Side-chain replacements in a nanobody against a Cystobacterineae kinase

The target is a serine/threonine protein kinase from Cystobacterineae, possibly a single domain of it.

Target sequence: MRIIKRSLLCLCGALLLTTSFGCPATGAGRVALRPDGTPGPEECPEEALKAMRYLRLSVGDSALATLDVNQTDTSPITLYDGPVESMLDEDLGPLESPTRLYGRVWTGGSQVVIRYYAAHPPGGDKVPICAVARLAKGQLKKLPGSKPGMAILEFSVAGVYTVNEFR

Starting nanobody sequence: EVQLVESGGGQVETGGSLRLSCQASGSTDSIFMMAWFRQRPGKEREFVATIIFSNNRTTYGSSVKGRFTISRDNAKSTVYLQMNSLKPEDTAVYYCYAMSISSQSWGQGTQVTVSS

All structures and binding outcomes described here come from computation, and none has been measured.

With F32S+S54A in the binder (numbered sequentially along the chain), predicted binding improves greatly. In CDR1, F32 lies against target A63, L64 and E90, whereas the smaller serine keeps L64 and hydrogen bonds to E90. In CDR2, alanine gives up the hydrogen bond from S54 to the target D89 backbone. Binder I101 also gains contact with target A63 and Y161. A hydroxyl plausibly suits the acidic E90 better than a phenyl ring does, although neither replacement is tested alone. This mutant becomes the current lead.

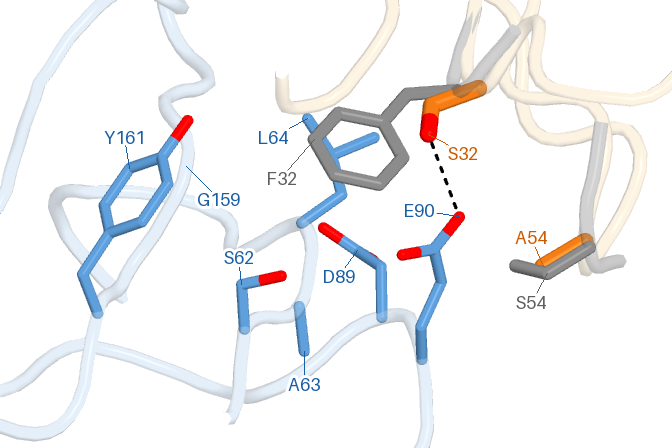
F32S+S54A near target L64, D89 and E90, with old side chains in gray, new ones in orange and target residues in blue. These views use one predicted model apiece and draw its polar contacts as dashes; only those that persist from model to model count as bonds in the text.

Judged against the current lead, S102D confers essentially no change in predicted binding. Serine and aspartate at this CDR3 position both only graze target A136 and K137, so the new charge forms no salt bridge with the lysine. The hydrogen bond from binder Q104 to the target L135 backbone disappears without evident cost. S102 is retained.

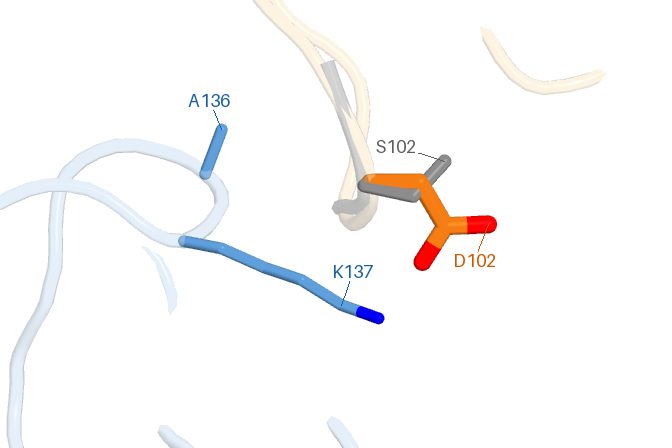
S102D beside target A136 and K137.

S100F seems to hurt modelled binding and is not kept. Like serine, the phenylalanine in CDR3 makes only marginal contact with target A136, so the ring adds bulk without finding a partner. Binder Y60 gains a backbone hydrogen bond with target S75, and binder Q104 loses its bond to target L135. These changes do not clearly explain the decline.

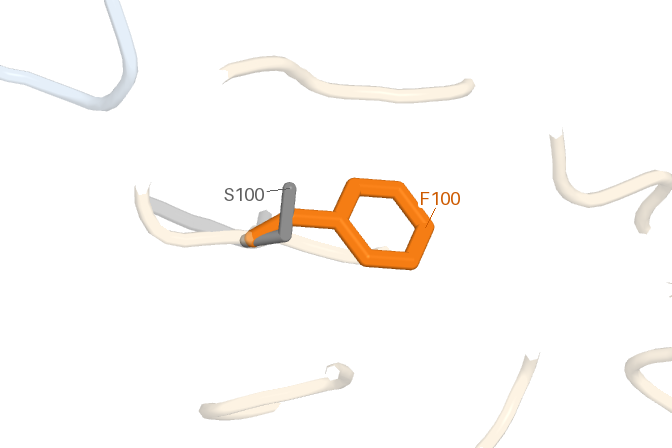
S100F, with no target residue close enough to be drawn.

If T59G+Y97R is introduced, the prediction is impaired binding. Glycine removes the CDR2 side chain that rests on target D73 and T74. In CDR3, arginine preserves the contact of Y97 with target F155 and adds a salt bridge to target E154. The new ion pair apparently fails to offset the loss of the threonine, the aromatic ring or both, and the current lead stands.

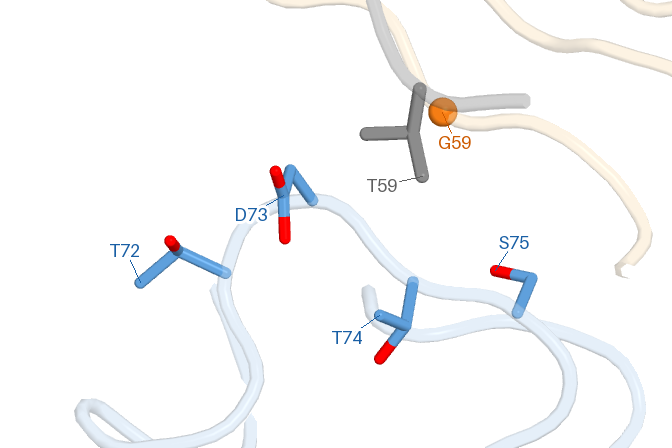
T59G beside target T72, D73, T74 and S75.

Relative to the current lead, T59L+S100R confers greatly diminished predicted binding. Leucine loses the close fit of T59 against target D73 and T74, perhaps because this polar loop suits a small polar neighbor. R100, like the serine it replaces, hardly reaches target A136. Elsewhere, binder S32 loses contact with target L64, and binder M99 and Q104 lose their interactions with target L135. The damage cannot be assigned to one replacement, and both are dropped.

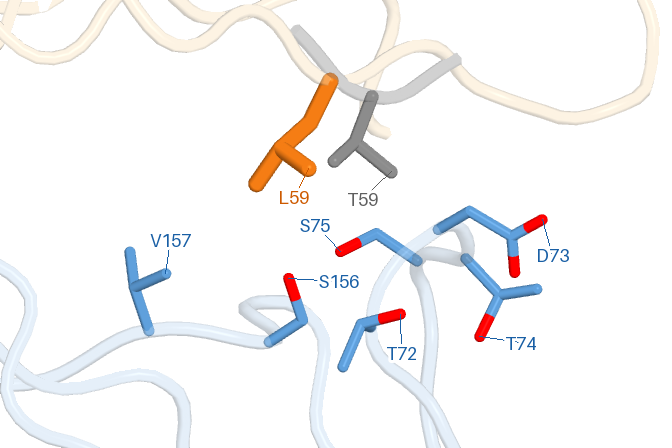
T59L with target T72 to S75, S156 and V157.

M99K appears to hurt computed binding severely. The CDR3 methionine lies against the hydrophobic target L135, while lysine leaves it and only brushes target Y161. The nanobody shifts: its framework residue F47 gains contact with target E154 and F155, but its S32 separates from target L64 and E90, and its Y97 from F155. A charged amine is probably poorly tolerated at this nonpolar site, and M99 stays.

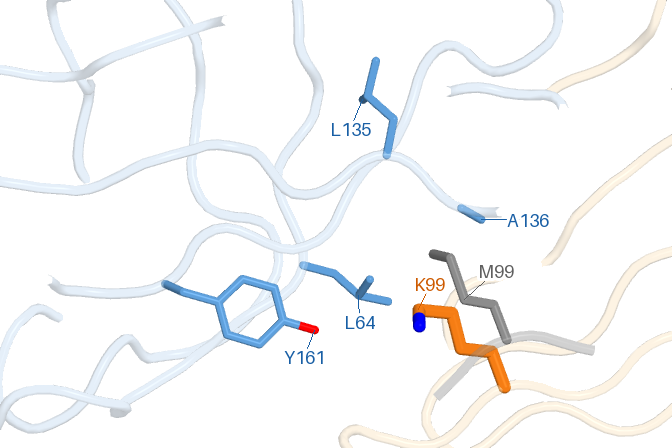
M99K among target L64, L135, A136 and Y161.

Introducing S32F+Q104R leads to a large predicted impairment. In the current lead, binder S32 hydrogen bonds to target E90 and binder Q104 to the target L135 backbone. The mutant cannot be placed reliably on the target, so its contacts are unknown. The starting design also carries F32 and fares poorly, which is consistent with a penalty for the ring, but the arginine may contribute as well. Neither is carried forward.

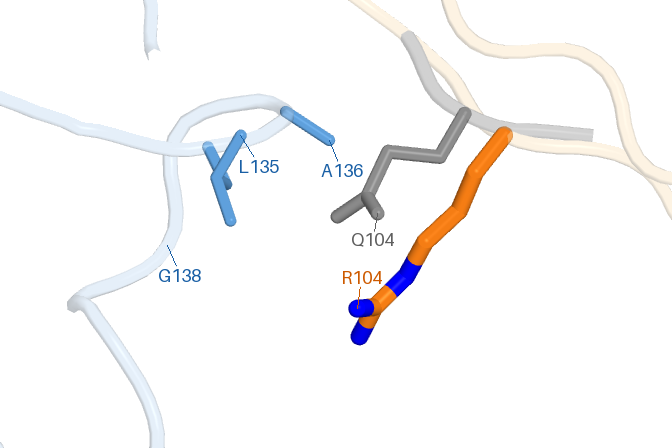
Q104R with target L135, A136 and G138.

Compared with the current lead, I52Y+S103A gives much weaker predicted binding and is set aside. In CDR2, I52 touches both target L64 and D89, whereas tyrosine keeps only D89. Binder R57 loses its hydrogen bond to the target T72 backbone, and binder T59 and F37 lose contact with target T74 and E154, respectively. CDR3 position 103 stays peripheral, which suggests, without proving, that the bulky tyrosine is the main problem.

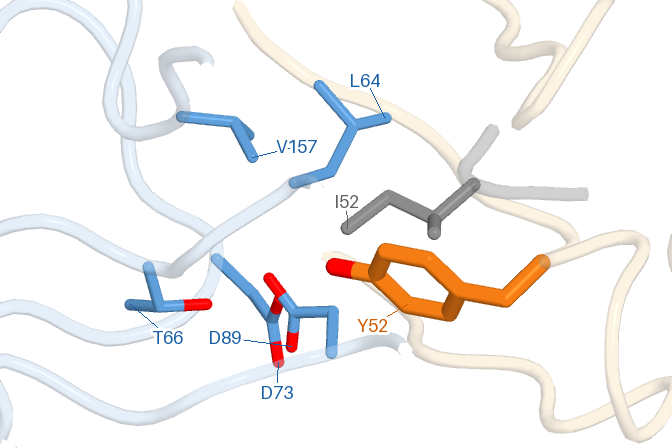
I52Y among target L64, T66, D73, D89 and V157.

I101V seems neutral for modelled binding. Valine retains the contacts of this CDR3 residue with target S62, A63 and Y161, including the hydrogen bond from its own backbone to Y161, so the extra carbon of isoleucine appears dispensable. The bond from binder Q104 to target L135 is again lost without a clear penalty. The current lead keeps I101.

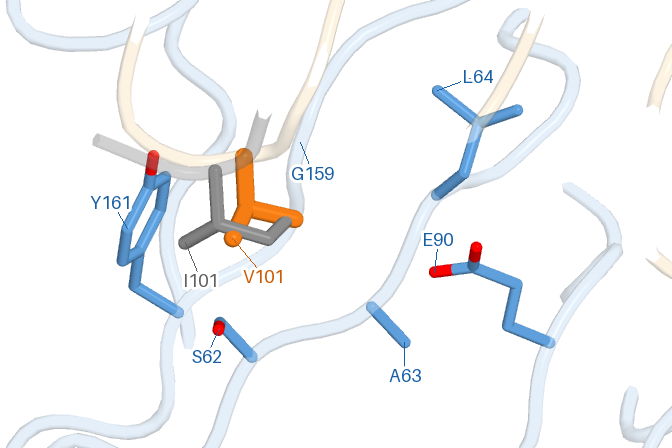
I101V near target S62, A63 and Y161.

If S32T+Y97G is introduced, binding is expected to weaken. Threonine still touches target L64 and E90 but lacks the hydrogen bond of serine to E90, and glycine removes the aromatic contact of Y97 with target F155. Binder I52 and M99 also part from target L64 and L135, respectively. New backbone hydrogen bonds from binder Y60 to target D73 and S75 apparently do not compensate. Either replacement could be responsible, and neither is kept.

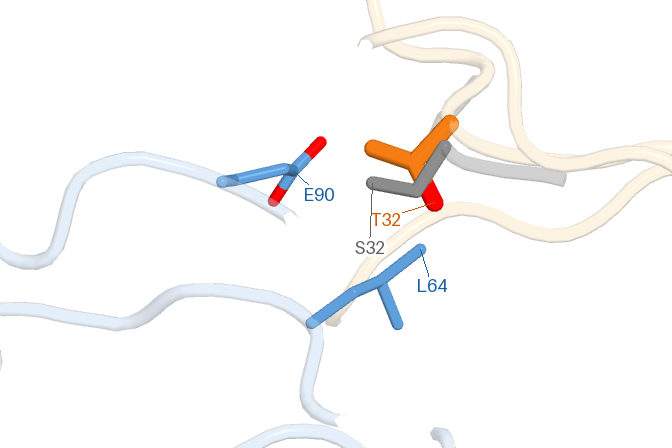
S32T beside target L64 and E90.

Judged against the current lead, Q104F confers diminished predicted binding. The CDR3 glutamine hydrogen bonds to the target L135 backbone, which a phenyl ring cannot do, and the ring only skims target A136. Because neutral mutants also lose this bond, its loss is an incomplete explanation; leaving a hydrophobic ring without a partner may add to the cost. Q104 is retained.

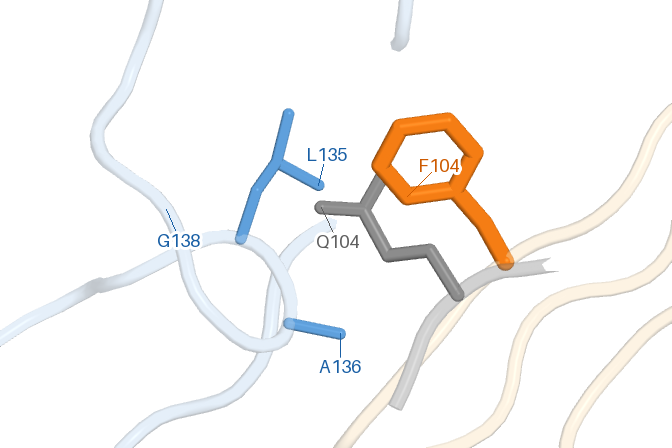
Q104F near target L135, A136 and G138.

S102G+S103L looks detrimental to computed binding and is discarded. Neither CDR3 position makes more than glancing contact with the target, before or after. Their neighbors are affected, however, as binder I101 loses its backbone hydrogen bond to target Y161 and binder Q104 its bond to target L135. A flexible glycine next to a larger leucine may alter the loop shape that supports these bonds.

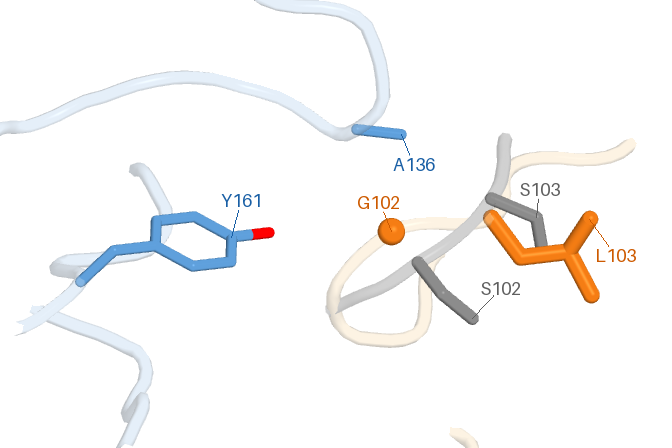
S102G+S103L with target A136 and Y161.

When S100T is introduced, the prediction is improved binding. Threonine remains as marginal to target A136 as serine, and binder I101 actually loses close contact with target A63 and Y161 while keeping its backbone hydrogen bond. The contacts therefore do not explain the gain, although a small beta-branched residue might steady CDR3. This mutant becomes the current lead.

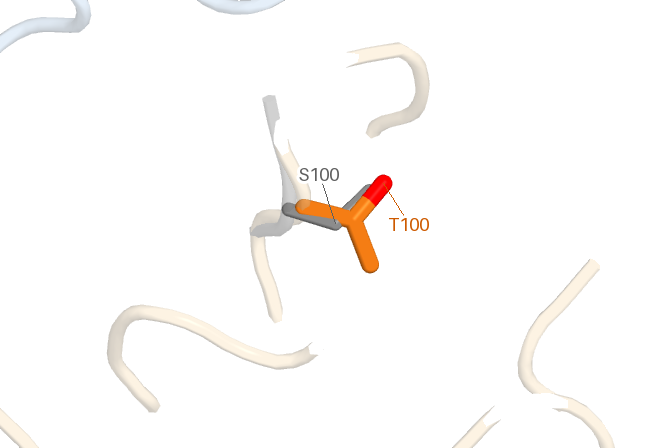
S100T, with no target residue near enough to appear.

Against the new current lead, S32E+I52L confers greatly diminished predicted binding. Glutamate stays on target L64 but trades the hydrogen bond to target E90 for a negative charge close to that carboxylate. Leucine keeps target D89 and touches V157 in place of L64, while binder M99 loses target A158. Charge repulsion is a likely cause, though the altered branching at binder position 52 may also matter. Both replacements are rejected.

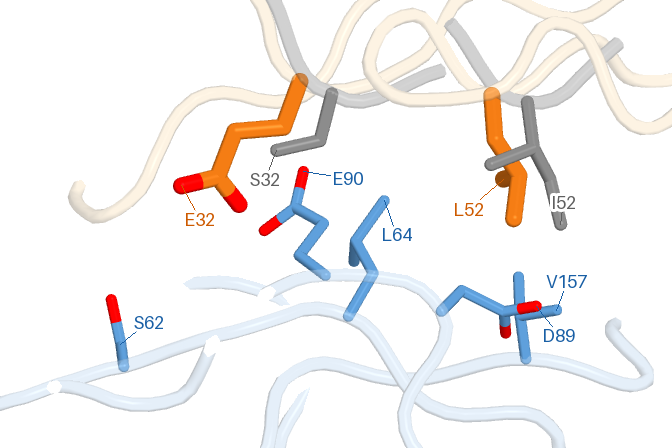
S32E+I52L among target L64, D89, E90 and V157.

S102Q appears to leave modelled binding about the same. Glutamine stays at the fringe of target A136 and K137, and binder I101 regains close contact with target Y161 to no clear benefit. Together with S102D, this suggests that the position tolerates different polar side chains. The current lead is unchanged.

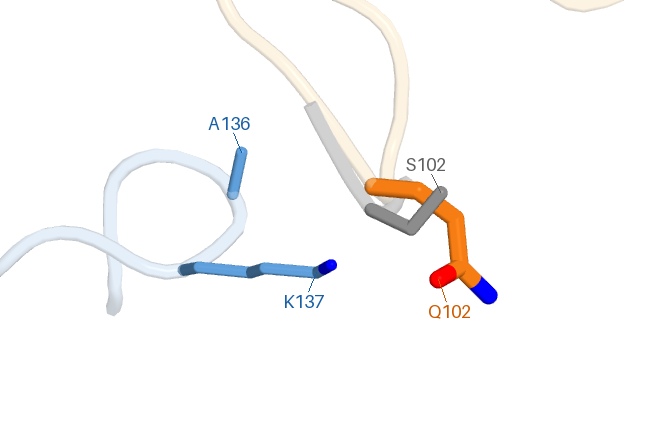
S102Q beside target A136 and K137.

If N56D+I101L is introduced, binding is predicted to improve. Where I101 in the current lead rests only against target S62, leucine also reaches A63 and Y161, and the backbone hydrogen bond to Y161 persists. Binder M99 loses contact with target A158. CDR2 position 56 has no stable target contact as either asparagine or aspartate. A better fit of leucine is plausible, but similar contacts bring no gain in other mutants, and an indirect effect of D56 cannot be excluded. Both replacements enter the current lead.

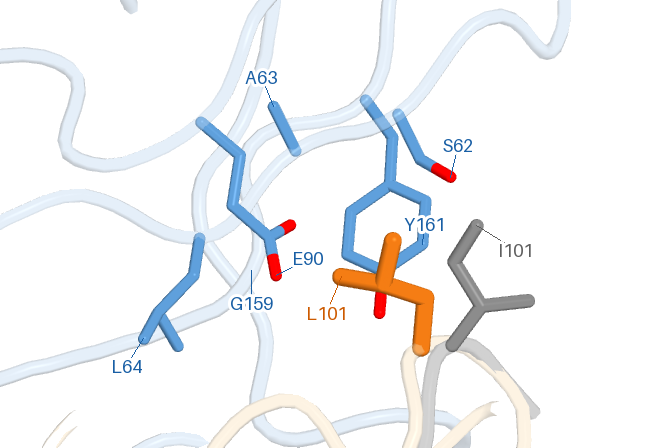
I101L near target S62, A63 and Y161.

Relative to that lead, M99F+L101G confers no appreciable change in predicted binding. Phenylalanine keeps the contact of M99 with target L135 and extends to L64, A136 and G159. Glycine retains the backbone hydrogen bond to target Y161 but gives up the side-chain contacts with S62, A63 and Y161, and binder T59 loses target D73. A gain at one position may cancel a loss at the other, although neither is isolated. The mutant is not adopted.

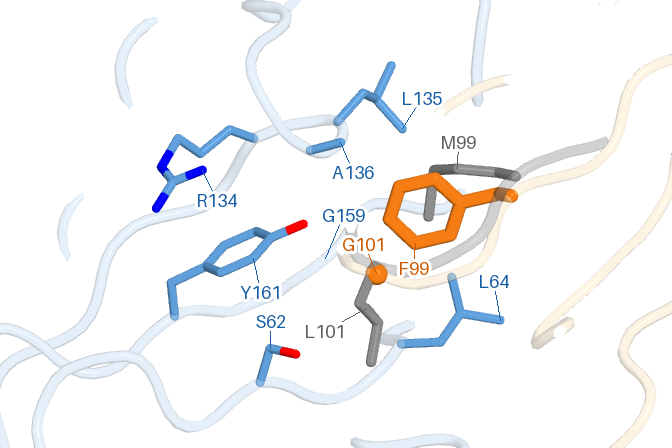
M99F+L101G among target S62, L64, L135, A136, G159 and Y161.

The best design overall is F32S+S54A+N56D+S100T+I101L. Its interface is modelled with confidence, and its predicted binding is far better than that of the starting nanobody.

Final sequence: EVQLVESGGGQVETGGSLRLSCQASGSTDSISMMAWFRQRPGKEREFVATIIFANDRTTYGSSVKGRFTISRDNAKSTVYLQMNSLKPEDTAVYYCYAMTLSSQSWGQGTQVTVSS

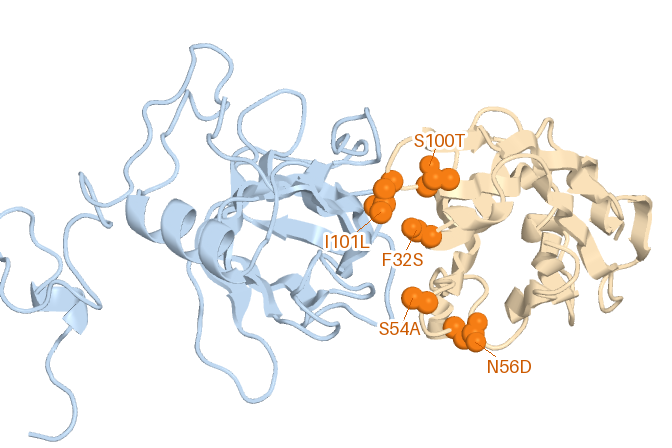
The final complex, with the target in pale blue, the binder in pale orange and the side chains that differ from the start as orange spheres.

The predictions favor a binder that covers the hydrophobic target residues L64, L135, F155 and Y161 while offering hydrogen bonds to the polar loops around them. At binder position 32 they favor serine, which fits against target L64 and bonds to E90. Binder M33 and I52 supply nonpolar contact with target L64 and V157. The polar side chains of binder N55, R57 and T59 engage target D89, T66 and the loop from T72 to T74. Aromatic binder residues F37 and Y97 meet target F155, and framework R45 pairs with target E154. Of these, the roles of M33, F37, R45, N55 and R57 rest on modelled contacts alone.

In CDR3, the predictions favor a hydrophobic side chain at 99 against target L135, threonine at 100, an aliphatic residue such as leucine at 101 with its backbone bonded to target Y161, and glutamine at 104. Position 102 accepts several polar residues. They disfavor lysine at 99 and phenylalanine at 100 or 104. With less certainty, because the evidence comes from paired replacements, they also disfavor a bulky or acidic residue at 32, departures from I52, T59 or Y97, and glycine at 102 combined with leucine at 103.